User: The target is a PAS domain-containing protein from Azospirillaceae.

Target sequence: MRLLHDYWDILRGDRAFPNSSEIEVVDLPVSPGGVMLVDVAPNQMAFTLHWVGTDYVLWLRRDSTGLQLEDLPPSPNTVPFAQMLRRSADNGLPQTRSLPAVPSMTIPAAELVVLPLGGLDGKVARLLVGCAFDRKRRGLQVVG

Starting minibinder: SHALRRRIRDLAESLARLHELQRILQPGYVQSVERYQRDTGASGGIRAHQRSQIALKARVLSGAPRRIARVQRELDAARAA

The two are predicted to dock like this:
């Protein structure tokens, strides 16, 4: 997801973050399956999963488009993910974190980036989330 | 030093990613311009949106060379140290 971070950084230029109107999933330099758009409620810090790429189904254990963050099934990843979203919304800065697999729940390891996007009032109104799930290990497991 | 070799590696990887970004984005920009030139009968609102999208893609593509130049200078300086 470093490529997505570079795209965001060039797009914002000298601003703290791009405006949310400047982001279309189809124009991003990464697979749409690894993309999530999260709406940030003003003054309430509630998060709504506006658009959720198909790669997130295993990580979140359901199709989560349209849900609020608090309505997701609990997992070891739910709290760290919520912390990333809240921190990015609060400070207006990118957040990057690697989260481990949870094999007992069939949850893959994930490398996450959260990138803030502005609204009309100049505050963070949306979060662009990118994730790379541990796909490289599938190729390495086929030795011989 | 270990820290210096790591910085050189990180800068080289960043430079490679910036070149990859240009390569990925160029076809989409070209296609957007071609579609705009073909769609002369579209409504004014649709055409205004198309122009806005072309301008955004052009801004990212024009921003990449400046960032590449900056990262290259940092890499050259790190290698000279």
């Amino acid at each position: 997801m470093r490529l997505l971070h570079d795209y965001w950084d060039i797009l914002r230029g000298d601003r703290a973050f791009p405006n949310s109107s400047e982001i279309e999933v189809v124009d991003l330099p990464v697979s749409p399956g690894g993309v999530m758009l999260v709406d940030v409620a003003p003054n309430q810090m509630a998060f709504t999963l506006h658009w959720v790429g198909t790669d997130y189904v295993l990580w979140l254990r359901r199709d989560s488009t349209g849900l609020q963050l608090e309505d997701l099934p609990p997992s070891p990843n739910t709290v760290p993910f919520a912390q990333m979203l809240r921190r990015s919304a609060d400070n207006g800065l990118p957040q990057t974190r690697s989260l481990p697999a949870v094999p007992s729940m069939t949850i893959p390891a994930a490398e996450l980036v959260v990138l803030p996007l502005g609204g009309l009032d100049g505050k963070v109104a949306r979060l662009l989330v990118g994730c790379a799930f541990d796909r490289k290990r599938r190729g390495l497991q086929v030795v011989g | 030093s270990h820290a210096l070799r790591r910085r050189i590696r990180d800068l080289a990887e960043s430079l490679a990613r910036l070149h990859e970004l240009q390569r990925i984005l160029q076809p989409g920009y070209v296609q957007s311009v071609e579609r705009y030139q073909r769609d002369t009968g579209a409504s004014g609102g649709i055409r205004a949106h198309q122009r806005s999208q072309i301008a955004l893609k052009a801004r990212v593509l024009s921003g990449a060379p400046r960032r590449i130049a900056r990262v290259q200078r940092e890499l050259d300086a790190a290698r000279a140290a």

All structures and binding outcomes here are computed predictions, and none has been measured.

What does the binder mutation L56Y do?

Expert: Predicted affinity falls sharply. In the starting design, our reference, L56 on the binder's second helix rests against target E22. With tyrosine there, the binder has no reliable placement. The larger ring may not fit the space that leucine occupies.

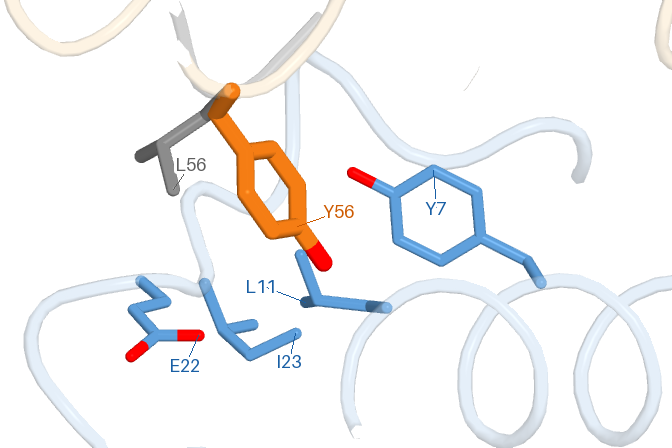
L56Y overlaid on the reference pose, with the old side chain gray, the new one orange, and target Y7, L11, E22 and I23 blue. Only one of the repeated predictions is pictured each time, with dashes for its possible hydrogen bonds; some don't hold up in repeat predictions, and the text doesn't count them.

User: What about R17K, on the first helix?

Expert: This is expected to hurt badly. Binder R17 forms a salt bridge with target D6 and lies against target R2, despite their like charges. Lysine keeps the charge, yet the binding pose becomes uncertain. Arginine's reach and its broad, hydrogen-bonding guanidinium group probably matter here.

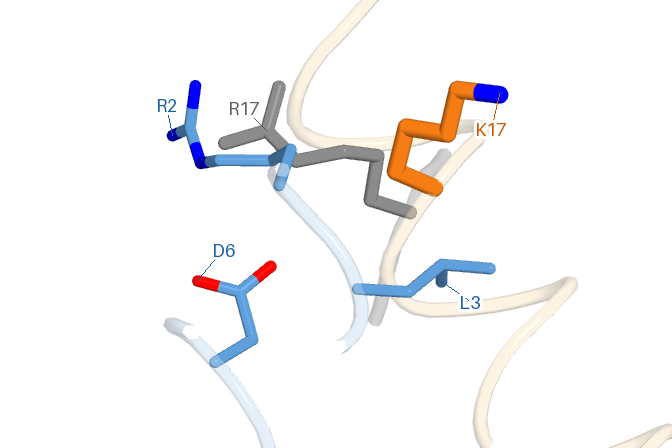
R17K beside target R2, L3 and D6.

User: And the combination R17K/I24K?

Expert: Predicted affinity falls below the reference. Besides replacing the arginine, this variant puts a charge where binder I24 makes a nonpolar contact with target P29. The drop is smaller than with R17K alone, but neither variant has a dependable pose, so the contacts cannot explain the difference.

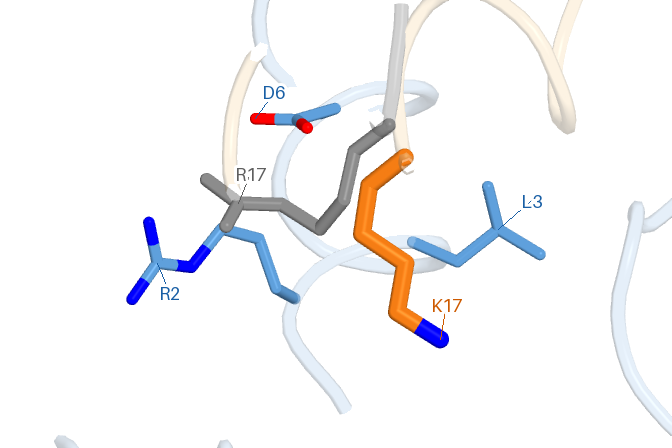
R17K in the double variant, with target R2, L3 and D6.

User: How does R17T fare?

Expert: It brings a large fall in predicted affinity, and no clear binding arrangement emerges. Threonine is short and neutral, so it cannot reproduce the salt bridge to target D6. Removing the like charge beside target R2 apparently does not compensate.

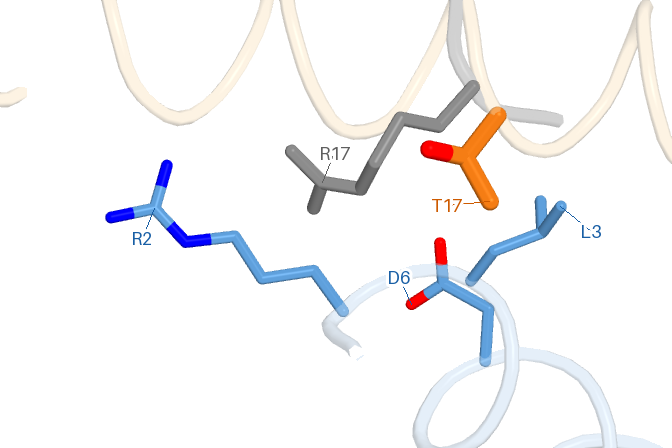
R17T laid onto the reference pose near target R2, L3 and D6.

User: What happens with K57R?

Expert: Predicted affinity stays about level. K57, on the binder's second helix, lies against target D27 and forms a salt bridge with it. Arginine retains the bridge, suggesting that either positive side chain serves. The reference keeps lysine.

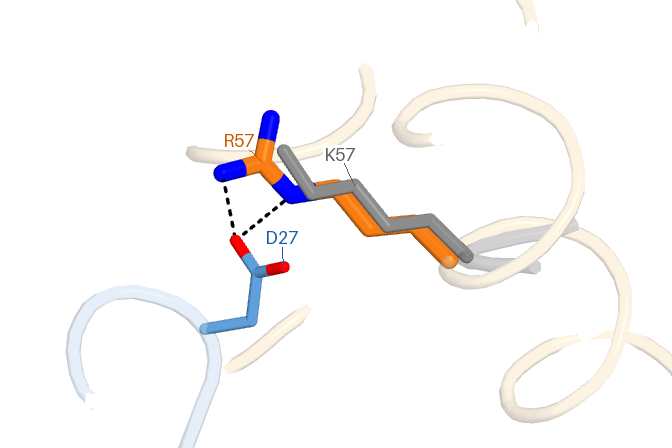
K57R next to target D27.

User: What about R17Y/L56N?

Expert: The pair is expected to hurt. The binder adopts a different pose: Y17 meets target L58 and T106 instead of R2 and D6, while N56 leaves target E22 and only grazes P32, G33, W51, G53 and T54. Losing a salt bridge and a nonpolar side chain may undermine the original pose, though the two effects cannot be separated.

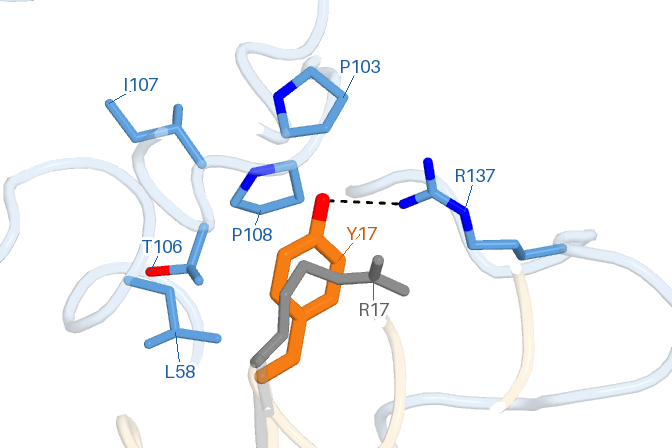
R17Y with the old binder laid onto the new pose, among target residues including L58 and T106.

User: And L21I/L25F?

Expert: Predicted affinity falls steeply. On the binder's first helix, L21 nestles among target L3, D6, Y7 and P29, and L25 touches target Y7. Both replacements are hydrophobic, yet the variant cannot be placed with confidence. Shape seems to matter, though either isoleucine's branching or phenylalanine's bulk could be responsible.

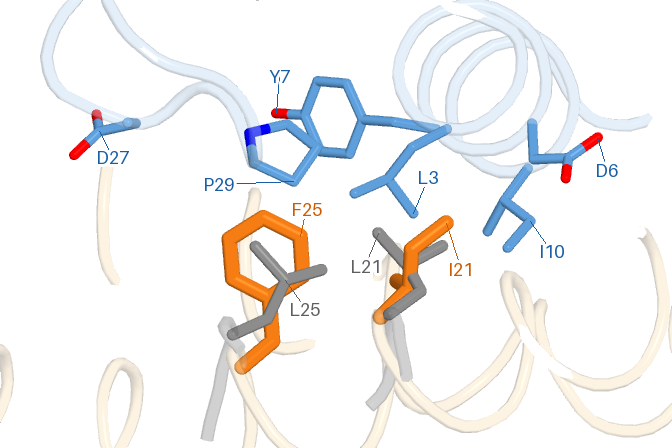
L21I/L25F with target L3, D6, Y7, I10, D27 and P29.

User: What does I46E do?

Expert: It is expected to make little difference. Neither residue at this second-helix position holds a lasting contact with the target, which may be why the charge is tolerated. Binder R59 picks up a contact with target L11, but the mutation is not kept.

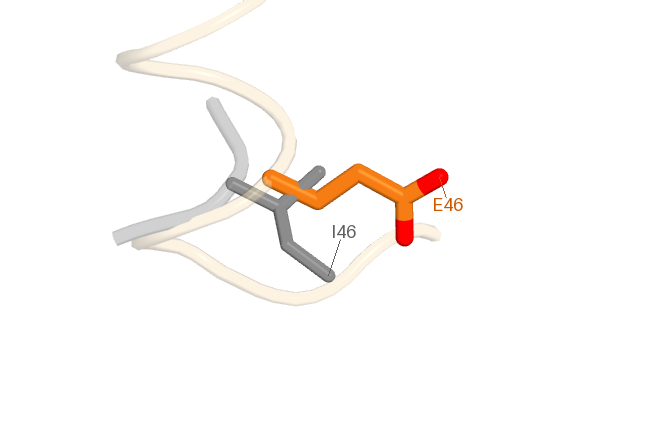
I46E, with no target residue close enough to draw.

User: How about L21F/Q53M?

Expert: Together they are expected to hurt greatly, and the pose is left unresolved. Phenylalanine may crowd the spot that binder L21 fills among target L3, D6, Y7 and P29. On the second helix, Q53 only brushes target E24 and D27, and methionine offers those acids no complementary charge. Neither mutation can be blamed alone.

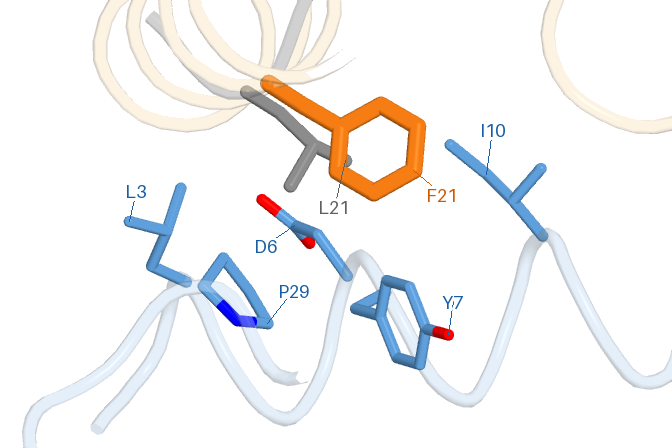
L21F superimposed on the reference pose, with target L3, D6, Y7, I10 and P29.

User: What comes of G44R/A64L?

Expert: Predicted affinity falls. Both sit on the binder's second helix, where G44 has no stable target contact and A64 just reaches target I10. Each side chain grows considerably, but without a trustworthy pose the cause remains unclear.

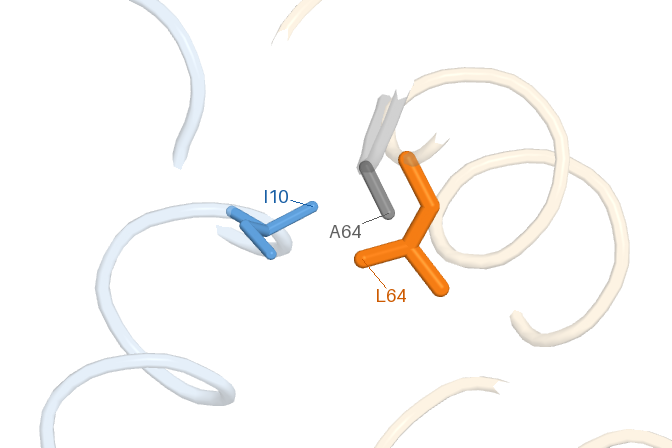
A64L beside target I10.

User: And R67I?

Expert: That is expected to hurt severely. R67, on the binder's second helix, lies along target D9 and I10 and forms a salt bridge with D9. Isoleucine is shorter and cannot pair with the acid, which plausibly explains why no convincing pose remains.

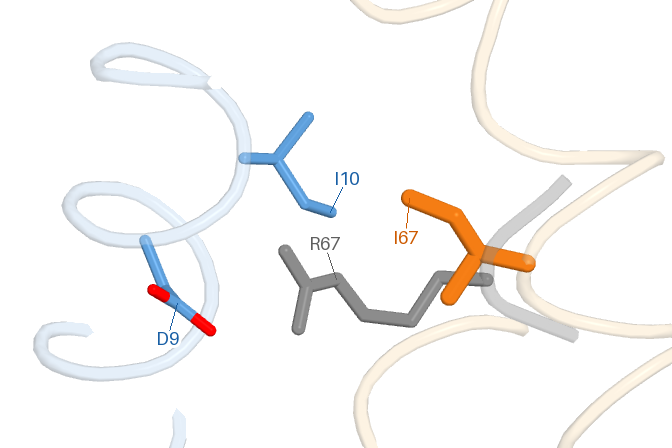
R67I overlaid on the reference pose near target D9 and I10.

User: What about Q53R?

Expert: Predicted affinity rises sharply. Where glutamine only skims target E24 and D27, arginine forms salt bridges with both and rests against E24. Its length and positive charge appear well matched to this acidic patch. Binder L18 also gains a contact with target D6. This variant becomes the reference.

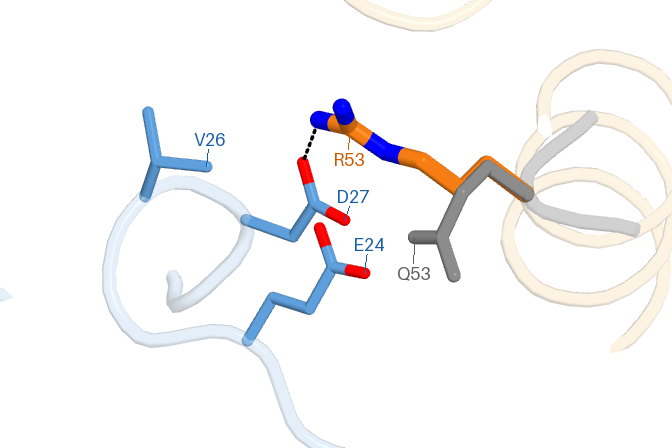
Q53R with target E24, V26 and D27.

User: What does R59Y do on that background?

Expert: Predicted affinity hardly moves. R59, on the binder's second helix, forms a salt bridge with target E22 but sits near the positive target R15. Tyrosine gives up both the attraction and the repulsion and leans on target L11 instead, perhaps an even trade. The reference retains R59.

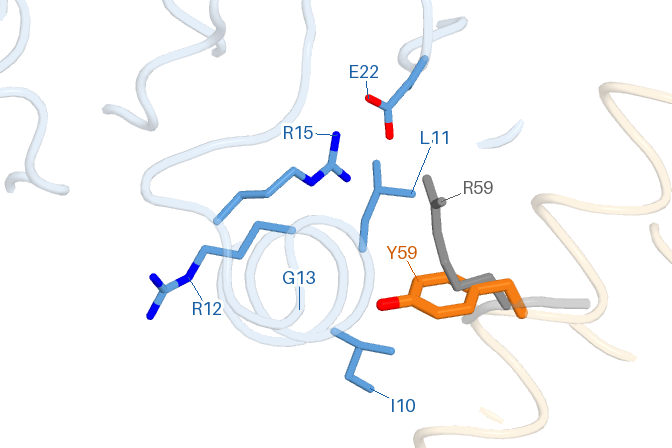
R59Y among target residues including L11, R15 and E22.

User: And H2Y/A64V?

Expert: This pair is expected to help. Binder position 2, on the first helix, has no persistent target contact before or after, and V64, like alanine, only grazes target I10. Elsewhere, binder E20 gains a contact with target L3, and binder R59 hydrogen-bonds to the backbone of target L11. Meanwhile binder L18, V60 and R67 lose their packing against target D6, I10 and D9, respectively. These mixed shifts neither explain the gain clearly nor single out one mutation. Both enter the reference.

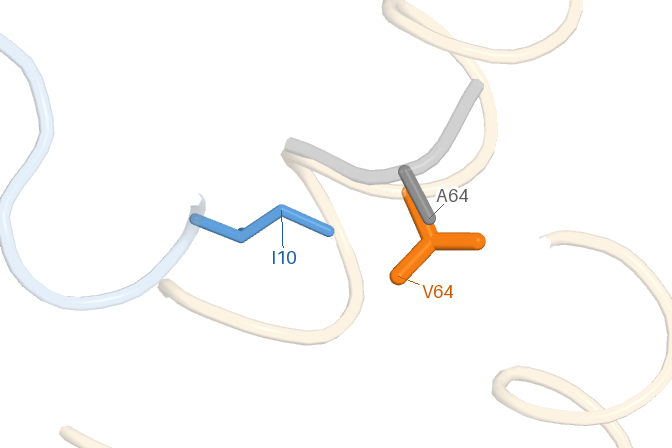
A64V beside target I10.

User: How does P65A fare?

Expert: Predicted affinity rises. Neither residue at binder position 65 engages the target steadily, but binder V64 now settles against target I10, and binder R17 against target L3. Proline lacks the backbone hydrogen that a helix uses for bonding, so alanine may make the second helix more regular and seat its neighbors better. P65A joins the reference.

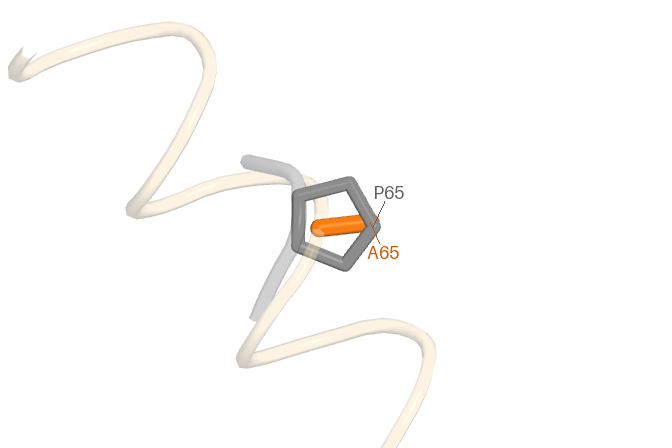
P65A, with no target residue near enough to show.

User: What about L56F/V64M?

Expert: Predicted affinity falls a long way. Binder L56 touches target L11 and E22 in the reference, whereas phenylalanine keeps only L11. Binder M64 still meets target I10. Nearby, binder H49 loses its hydrogen bond to target E24, and binder R53 loses both its packing against E24 and its hydrogen bond to the backbone of target E22. The ring may disturb this polar network, which would fit the L56Y result, although methionine could contribute. Neither mutation is kept.

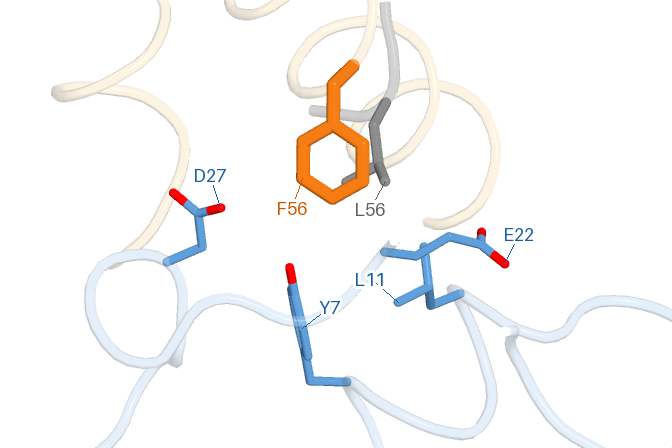
L56F with target Y7, L11, E22 and D27.

User: Which design is best overall?

Expert: The one carrying H2Y/Q53R/A64V/P65A. Its predicted affinity is far above that of the starting design, and its interface is modelled with confidence.

Final sequence: SYALRRRIRDLAESLARLHELQRILQPGYVQSVERYQRDTGASGGIRAHQRSRIALKARVLSGVARRIARVQRELDAARAA

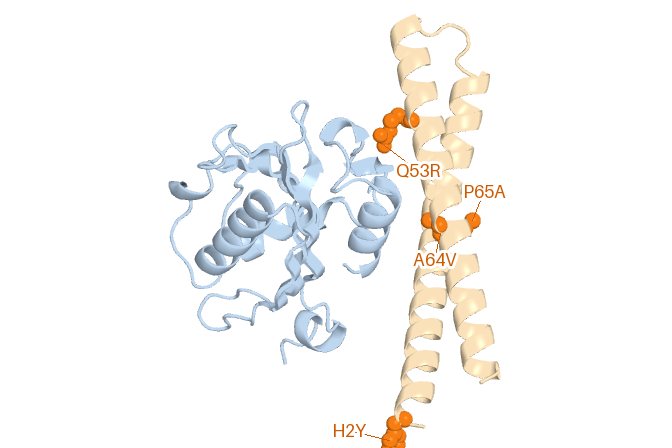
The whole final complex, with the target pale blue, the binder pale orange and the side chains that differ from the start as orange spheres.

User: What does this target want from a binder?

Expert: The predictions favor positive side chains facing the target's acids, around a closely fitted hydrophobic center. The clearest gain comes from binder R53, which pairs with target E24 and D27. Arginine is also favored at binder positions 17 and 67, opposite target D6 and D9. Binder position 57 accepts lysine or arginine against target D27, and position 59 tolerates tyrosine in place of arginine.

In the center, the favored side chains are aliphatic and of moderate size. Binder L21, I24 and L25 cover the patch around target L3, Y7 and P29, while binder L56, V60 and V64 cover target Y7, I10 and L11. Alanine is preferred to proline at binder position 65, probably for helix shape. The benefit of V64 is seen only together with Y2.

The predictions argue against replacing binder R17, even with lysine, against isoleucine at 67, and against aromatic rings at 56. Reshaping binder L21 or putting anything larger than valine at 64 also looks risky, though that evidence comes only from paired mutations.